# Designing a nanobody against Kribbella TnpV

Target, the TnpV protein from Kribbella (possibly a single domain of it): MNRYATTAMAYFRDYLPTRYAELDDPAEYFRDLGEQIQDRVVDLAPQLAGPDRPGEGFLAKTGRLNAARAQAEELVLSELLYSQKPEHEEQDLDPEAAAYYGDVNRTIQELHDAMKHALDDPEPIGRSSERE

Starting binder, a 117-residue nanobody: DVQLVESGGGVVQPGGSLRLSCVASGYIESIISMGWYRQAPGKEREKVAHINSRGRVTYADSAKGRFTISRDESKNTVYLQMNSLRPEDTAAYYCRAISIGRPSAYWGQGTLVTVSS

Predicted structure:
Amino acid sequence: MNRYATTAMAYFRDYLPTRYAELDDPAEYFRDLGEQIQDRVVDLAPQLAGPDRPGEGFLAKTGRLNAARAQAEELVLSELLYSQKPEHEEQDLDPEAAAYYGDVNRTIQELHDAMKHALDDPEPIGRSSERE
Amino acid sequence: DVQLVESGGGVVQPGGSLRLSCVASGYIESIISMGWYRQAPGKEREKVAHINSRGRVTYADSAKGRFTISRDESKNTVYLQMNSLRPEDTAAYYCRAISIGRPSAYWGQGTLVTVSS
């Protein structure tokens, strides 16, 4: 599982617990979503960085490529993950909703603990793609 | 919305082969993975094979070594090649797609596979 999958899982746990509970295969979902995010970042970052610049030194180029990757990550996560708006924005206004989310959160914690071992895999080599 | 249409089911003798196809249409840009499930009479629906947008595949133990899932890169079509078929493979086979913005999977209507001597 790559770091984007871990980020997505944490976002679902904290902000989308009902949807988390409805996933019939959470490990598969987050792995697939994380890989799609990775692919989009790898594709987008070179476009944002632009072509090599005349006279640009190594440190300046490295900084430009790192900034481009950071911007790509922000855009892709916003589009694919954070566009899924939080479920809990109004729960503090309704005691019945708060009780419901308390039950959902307990279920999610149990699933999260079980899934943590199923999602362990080598970290992706995302930093090497930052130089392109 | 996404629509899924399966084809390729039929009747075949034990040891035979079939190739199932699933064509996705509609808002296919939201799909992150697709797969095949099956349901035999009186049993729960079970996963058979799965393929994600990167081409990573997984198989149920009952399918490993006999079934192959693949995808057409120029079309949103996923295939299930089923070889060395056995009577216990008799089931309705369903295509499934997972979308970013929807917690429920999309399902096709199913295609029947009957393995009988």

The site on the target was mostly helical and rich in acidic side chains, including E22, E28, D32, E35 and D39. Among them lay R19, R31 and Q36 and the more hydrophobic Y29, L33 and L80, while loops contributed L23, D24, D25 and Q84.

All structures and outcomes here came from computation, with no experimental measurement. Each round mutated the best design so far, called the parent. Numbering is sequential along each chain and follows no antibody scheme.

## Round 1: S99R

Binder S99, in CDR3, only grazed target Y29. Arginine here was predicted to diminish binding, and the starting design remained the parent. The mutant could not be placed confidently, so no contacts explain the result, though the long side chain may have lacked room.

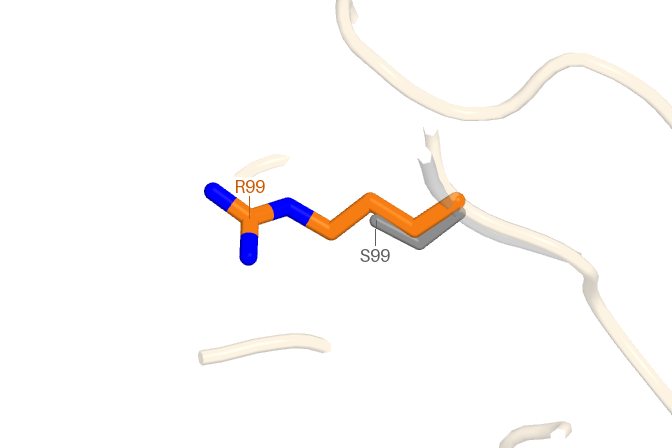
S99R, with no target residue near enough to draw; close-ups show the old side chain in gray, the new in orange and target residues in blue. These views use one predicted model apiece and draw its polar contacts as dashes; a bond that most other predictions lack is treated as absent in the text.

## Round 2: I32L

In CDR1, binder I32 rested against target Y29, D32, L33 and Q36. Leucine was predicted to boost binding and was carried forward. It touched the same residues, so the contacts alone do not explain the gain. Moving the branch away from the backbone perhaps gave a better fit to this partly hydrophobic patch.

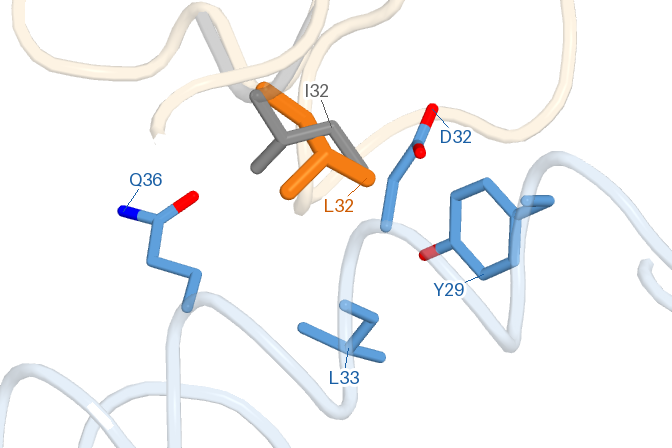
I32L beside target Y29, D32, L33 and Q36.

## Round 3: S33G

The neighboring binder residue, S33, hydrogen-bonded to target D32. Glycine was expected to help greatly, and it joined the parent.

G33 hardly reached target D32, and binder I100 left target L33. However, binder I98 now packed against target D32, the S99 backbone hydrogen-bonded to target Y29, and R54 formed a salt bridge with target E35. Removing the side chain probably let the surrounding loops settle better, outweighing the lost hydrogen bond.

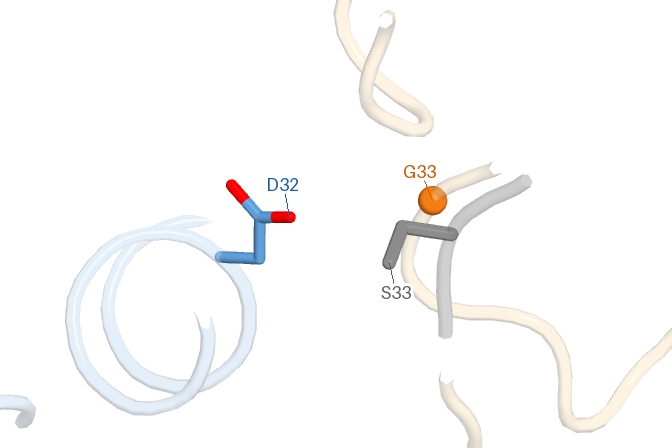
S33G beside target D32.

## Round 4: I98L

Binder I98, in CDR3, lay against target Y29 and D32. Leucine was predicted to impair binding severely and was discarded.

L98 packed against target E28 instead. The binder also lost the S99 backbone bond to target Y29 and the salt bridges from K47 to target D25 and R54 to target E35. Isoleucine's branch near the backbone may have held CDR3 in a suitable shape.

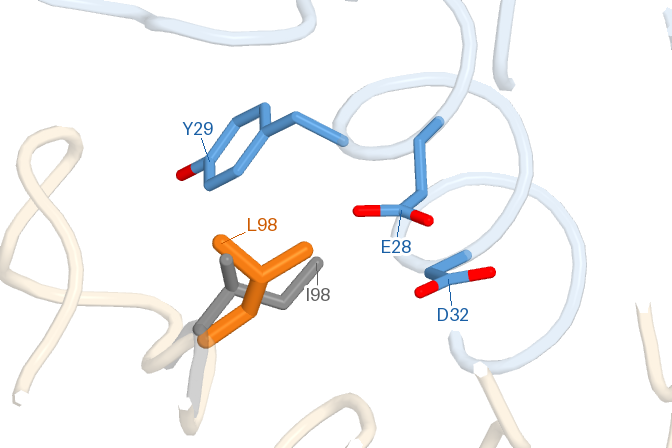
I98L with target E28, Y29 and D32.

## Round 5: S104N

Further along CDR3, binder S104 hydrogen-bonded to target E22. Asparagine was expected to hurt, so serine stayed. N104 barely met target E22, and binder R54 lost its bridge to target E35. The longer amide probably could not reproduce the hydroxyl's bonding geometry.

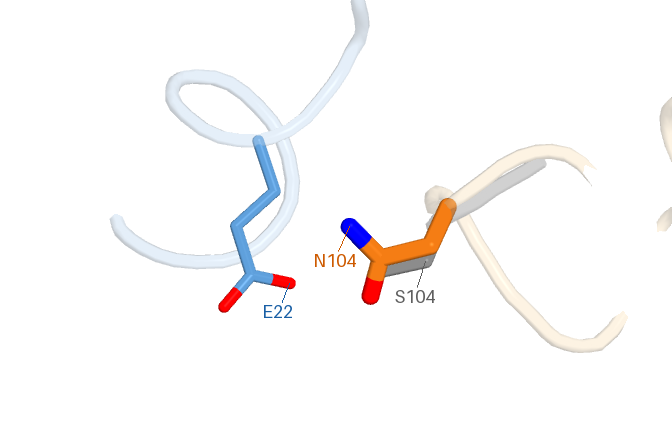
S104N beside target E22.

## Round 6: V57T+I98L

Binder V57, in CDR2, had no lasting target contact, while I98 touched target Y29 and D32. The pair was predicted to diminish binding sharply and was dropped.

T57 made no steady contact either, and L98 lay against target E28 and Y29. The binder's I100 backbone gained a hydrogen bond to target R19, but S99, R54 and P103 lost their links to target Y29, E35 and E22, respectively. Given round 4, leucine was the likely cause.

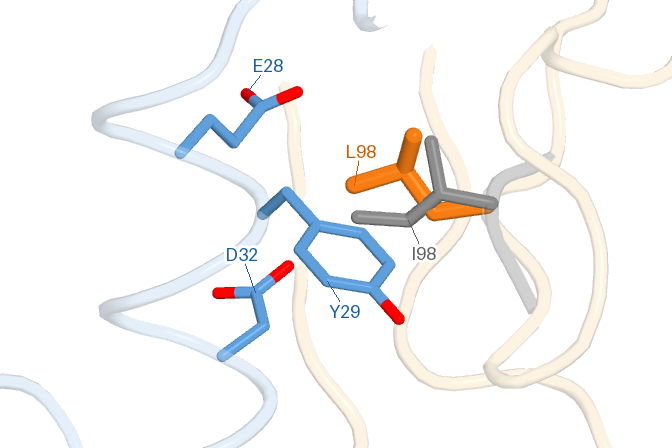
I98L with target E28, Y29 and D32, the old binder overlaid on the new pose.

## Round 7: S99T+G101F

Binder S99 bonded to target Y29 through its backbone, and G101, also in CDR3, skimmed target R19 and Q84. Together the mutations were predicted to improve binding, and both entered the parent.

F101 packed against target L80 and Q84, while T99 only brushed target Y29. Binder I98 traded target Y29 for E28, and K47 lost its bridge to target D25. The ring plausibly covered hydrophobic surface that glycine had left open, but neither mutation was tested alone.

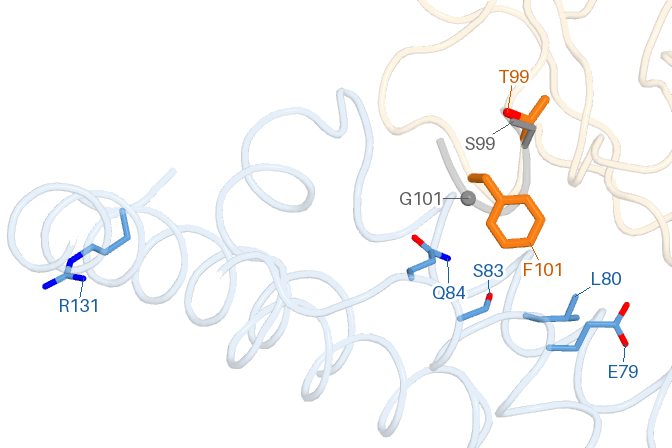
S99T+G101F with target E79, L80, S83, Q84 and R131.

## Round 8: F101H

Binder F101 sat against target L80 and Q84. Histidine was expected to hurt binding and was not kept. H101 left both residues and just reached target R19, while binder R54 lost its bonds to target E35 and Q38. A smaller, more polar ring probably suited this patch less well.

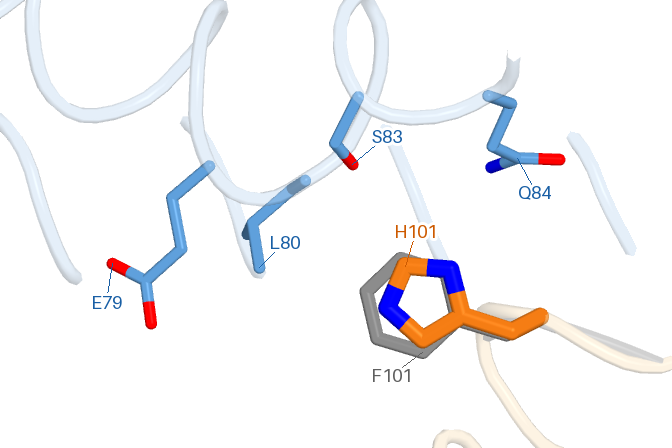
F101H with target E79, L80, S83 and Q84.

## Round 9: R56N+I98K

In CDR2, binder R56 packed against target R31 and E35 and formed a salt bridge with the latter. Binder I98 touched target E28 and D32. The combination was predicted to impair binding, leaving the parent unchanged.

N56 made a hydrogen bond to target E35. K98 formed a salt bridge with target E28 but left D32, and binder H50 lost its hydrogen bond to target E28. The new charge pair apparently did not repay these losses, though the two mutations' effects cannot be separated.

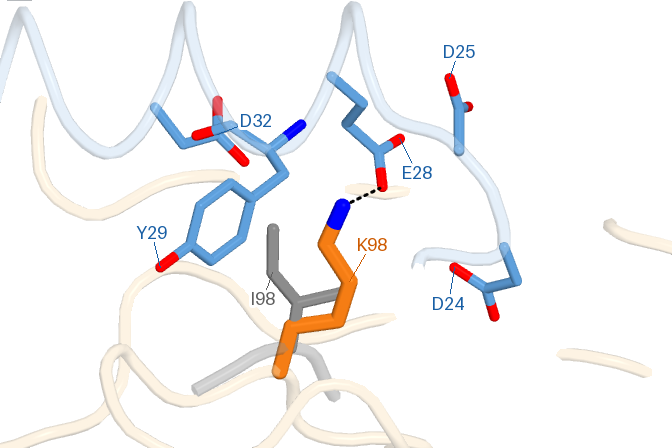
I98K with target D24, D25, E28, Y29 and D32.

## Round 10: L32T

Binder L32 nestled among target Y29, D32, L33 and Q36. A large drop in binding was predicted for threonine, and leucine was retained. No reliable pose emerged. Since isoleucine and leucine had both packed here, threonine was probably too small and polar.

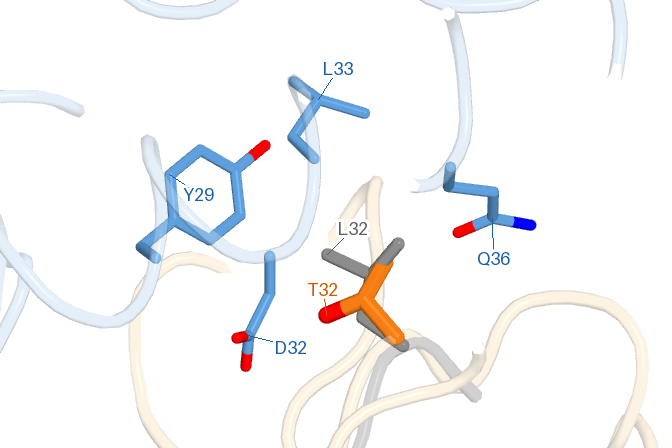
L32T with target Y29, D32, L33 and Q36.

## Round 11: R96H+T99Y

Binder R96, in CDR3, formed salt bridges with target D24 and E28, while T99 lightly touched target Y29. This pair was expected to hurt badly and was set aside.

H96 scarcely reached target E28, and Y99 gained no packing. Binder K47 regained its bridge to target D25, but I98 left target D32 and R54 lost its bonds to target E35 and Q38. Lost positive charge at 96, added bulk at 99, or both could have been responsible.

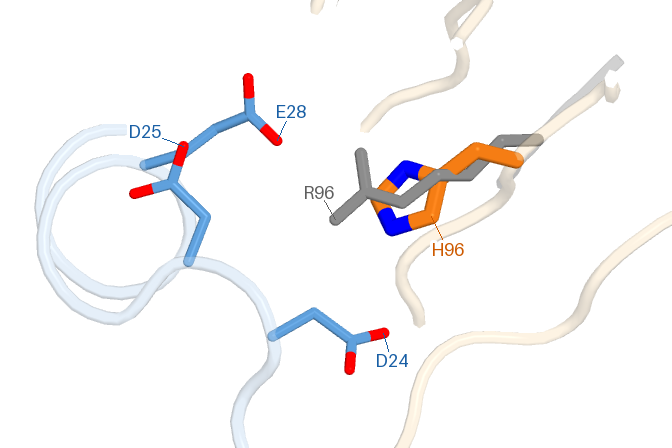
R96H with target D24, D25 and E28.

## Round 12: H50K

Binder H50, in CDR2, hydrogen-bonded to target E28 and D32 and packed against the former. Lysine was predicted to diminish binding, so histidine stayed.

K50 formed salt bridges with both acids, but the pose shifted. Binder R54 gained packing against target D39, while S53 lost its hydrogen bond to target Q36 and I98 left target D32. The compact ring probably positioned the binder better than the long, flexible lysine.

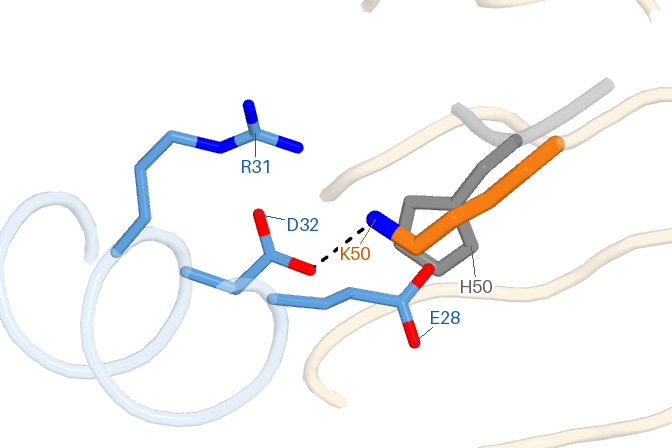
H50K with target E28, R31 and D32.

## Round 13: R54V

Binder R54, in CDR2, formed salt bridges with target E35 and D39 and a hydrogen bond to Q38. Valine was predicted to leave binding about the same and was not adopted.

V54 packed against both acids, and binder F101 slipped off target L80. The arginine's bonds may have been worth little because water competed for them, so their loss in earlier rounds probably explained little.

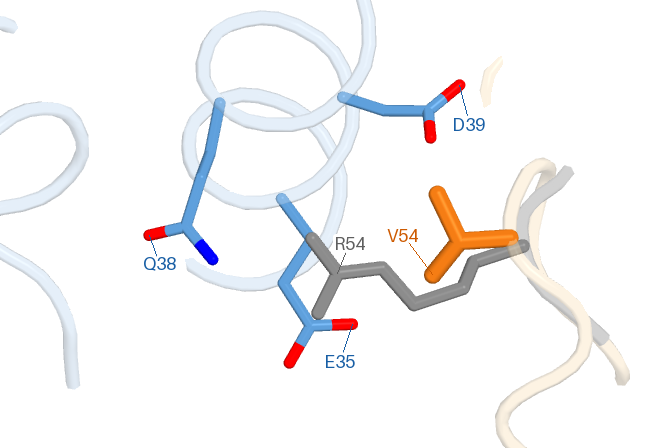
R54V with target E35, Q38 and D39.

## Round 14: I100V

The backbone of binder I100, in CDR3, hydrogen-bonded to target Y29 and Q84. Valine was expected to make little difference, and the parent stood.

V100 kept those bonds and packed against target L33 and L80, while the backbone of binder I31 gained a hydrogen bond to target Q36. The backbone bonds, available to either residue, probably mattered most.

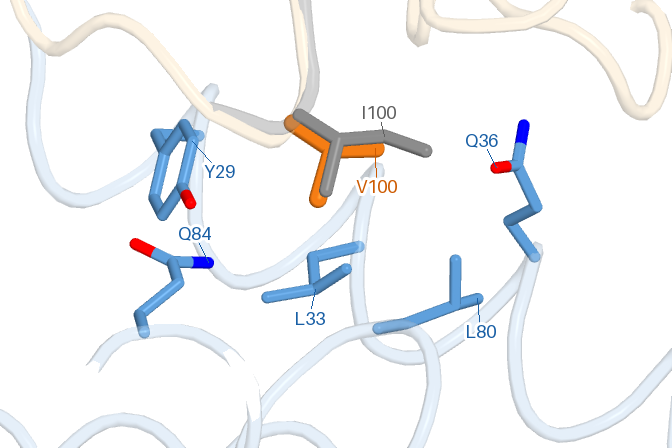
I100V with target Y29, L33, Q36, L80 and Q84.

## Round 15: R54V+V57T

Binder R54 engaged target E35, Q38 and D39, whereas V57 had no steady partner. Predicted binding was essentially unchanged, and neither mutation was kept. The contacts changed as in round 13, and T57 found no lasting partner, suggesting that it added little.

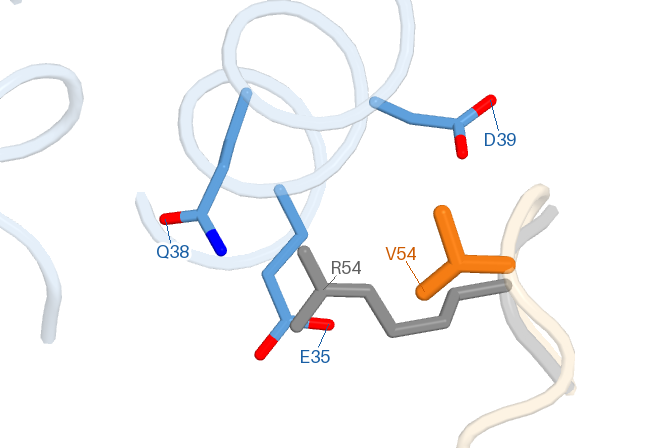
R54V with target E35, Q38 and D39.

## The best design

The best design came from round 7 and carried I32L+S33G+S99T+G101F. It had a confidently modelled interface and was predicted to bind far better than the start.

Final sequence: DVQLVESGGGVVQPGGSLRLSCVASGYIESILGMGWYRQAPGKEREKVAHINSRGRVTYADSAKGRFTISRDESKNTVYLQMNSLRPEDTAAYYCRAITIFRPSAYWGQGTLVTVSS

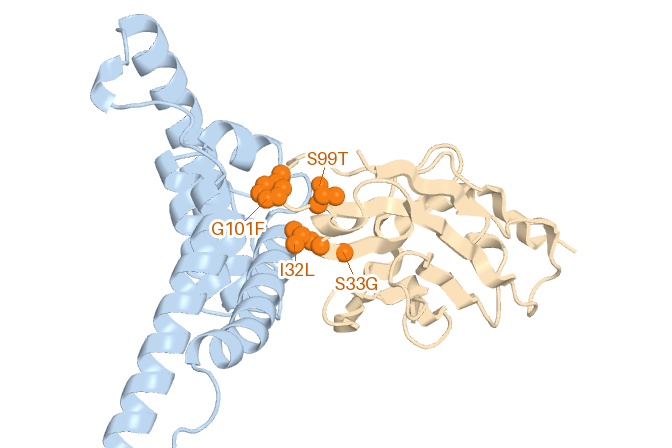
The final complex, with the target in pale blue, the binder in pale orange and side chains that differ from the start as orange spheres.

## What this target wants

The predictions favored shape over added charge. Around target Y29, D32 and L33, they preferred leucine at binder position 32, glycine at 33 and isoleucine at 98. Phenylalanine at 101, paired with threonine at 99, suited target L80 and Q84, and either isoleucine or valine served at 100.

The target's acids were best met by binder H50 and S104, and probably by R96 and R56, although those arginines were changed only in pairs. Positions 54 and 57 tolerated the substitutions tried.

The predictions argued against a small polar residue at binder position 32, leucine at 98, histidine at 101, asparagine at 104 and probably bulk at 99. Even on this acidic surface, they did not favor a lysine that gained salt bridges while disturbing the neighboring fit.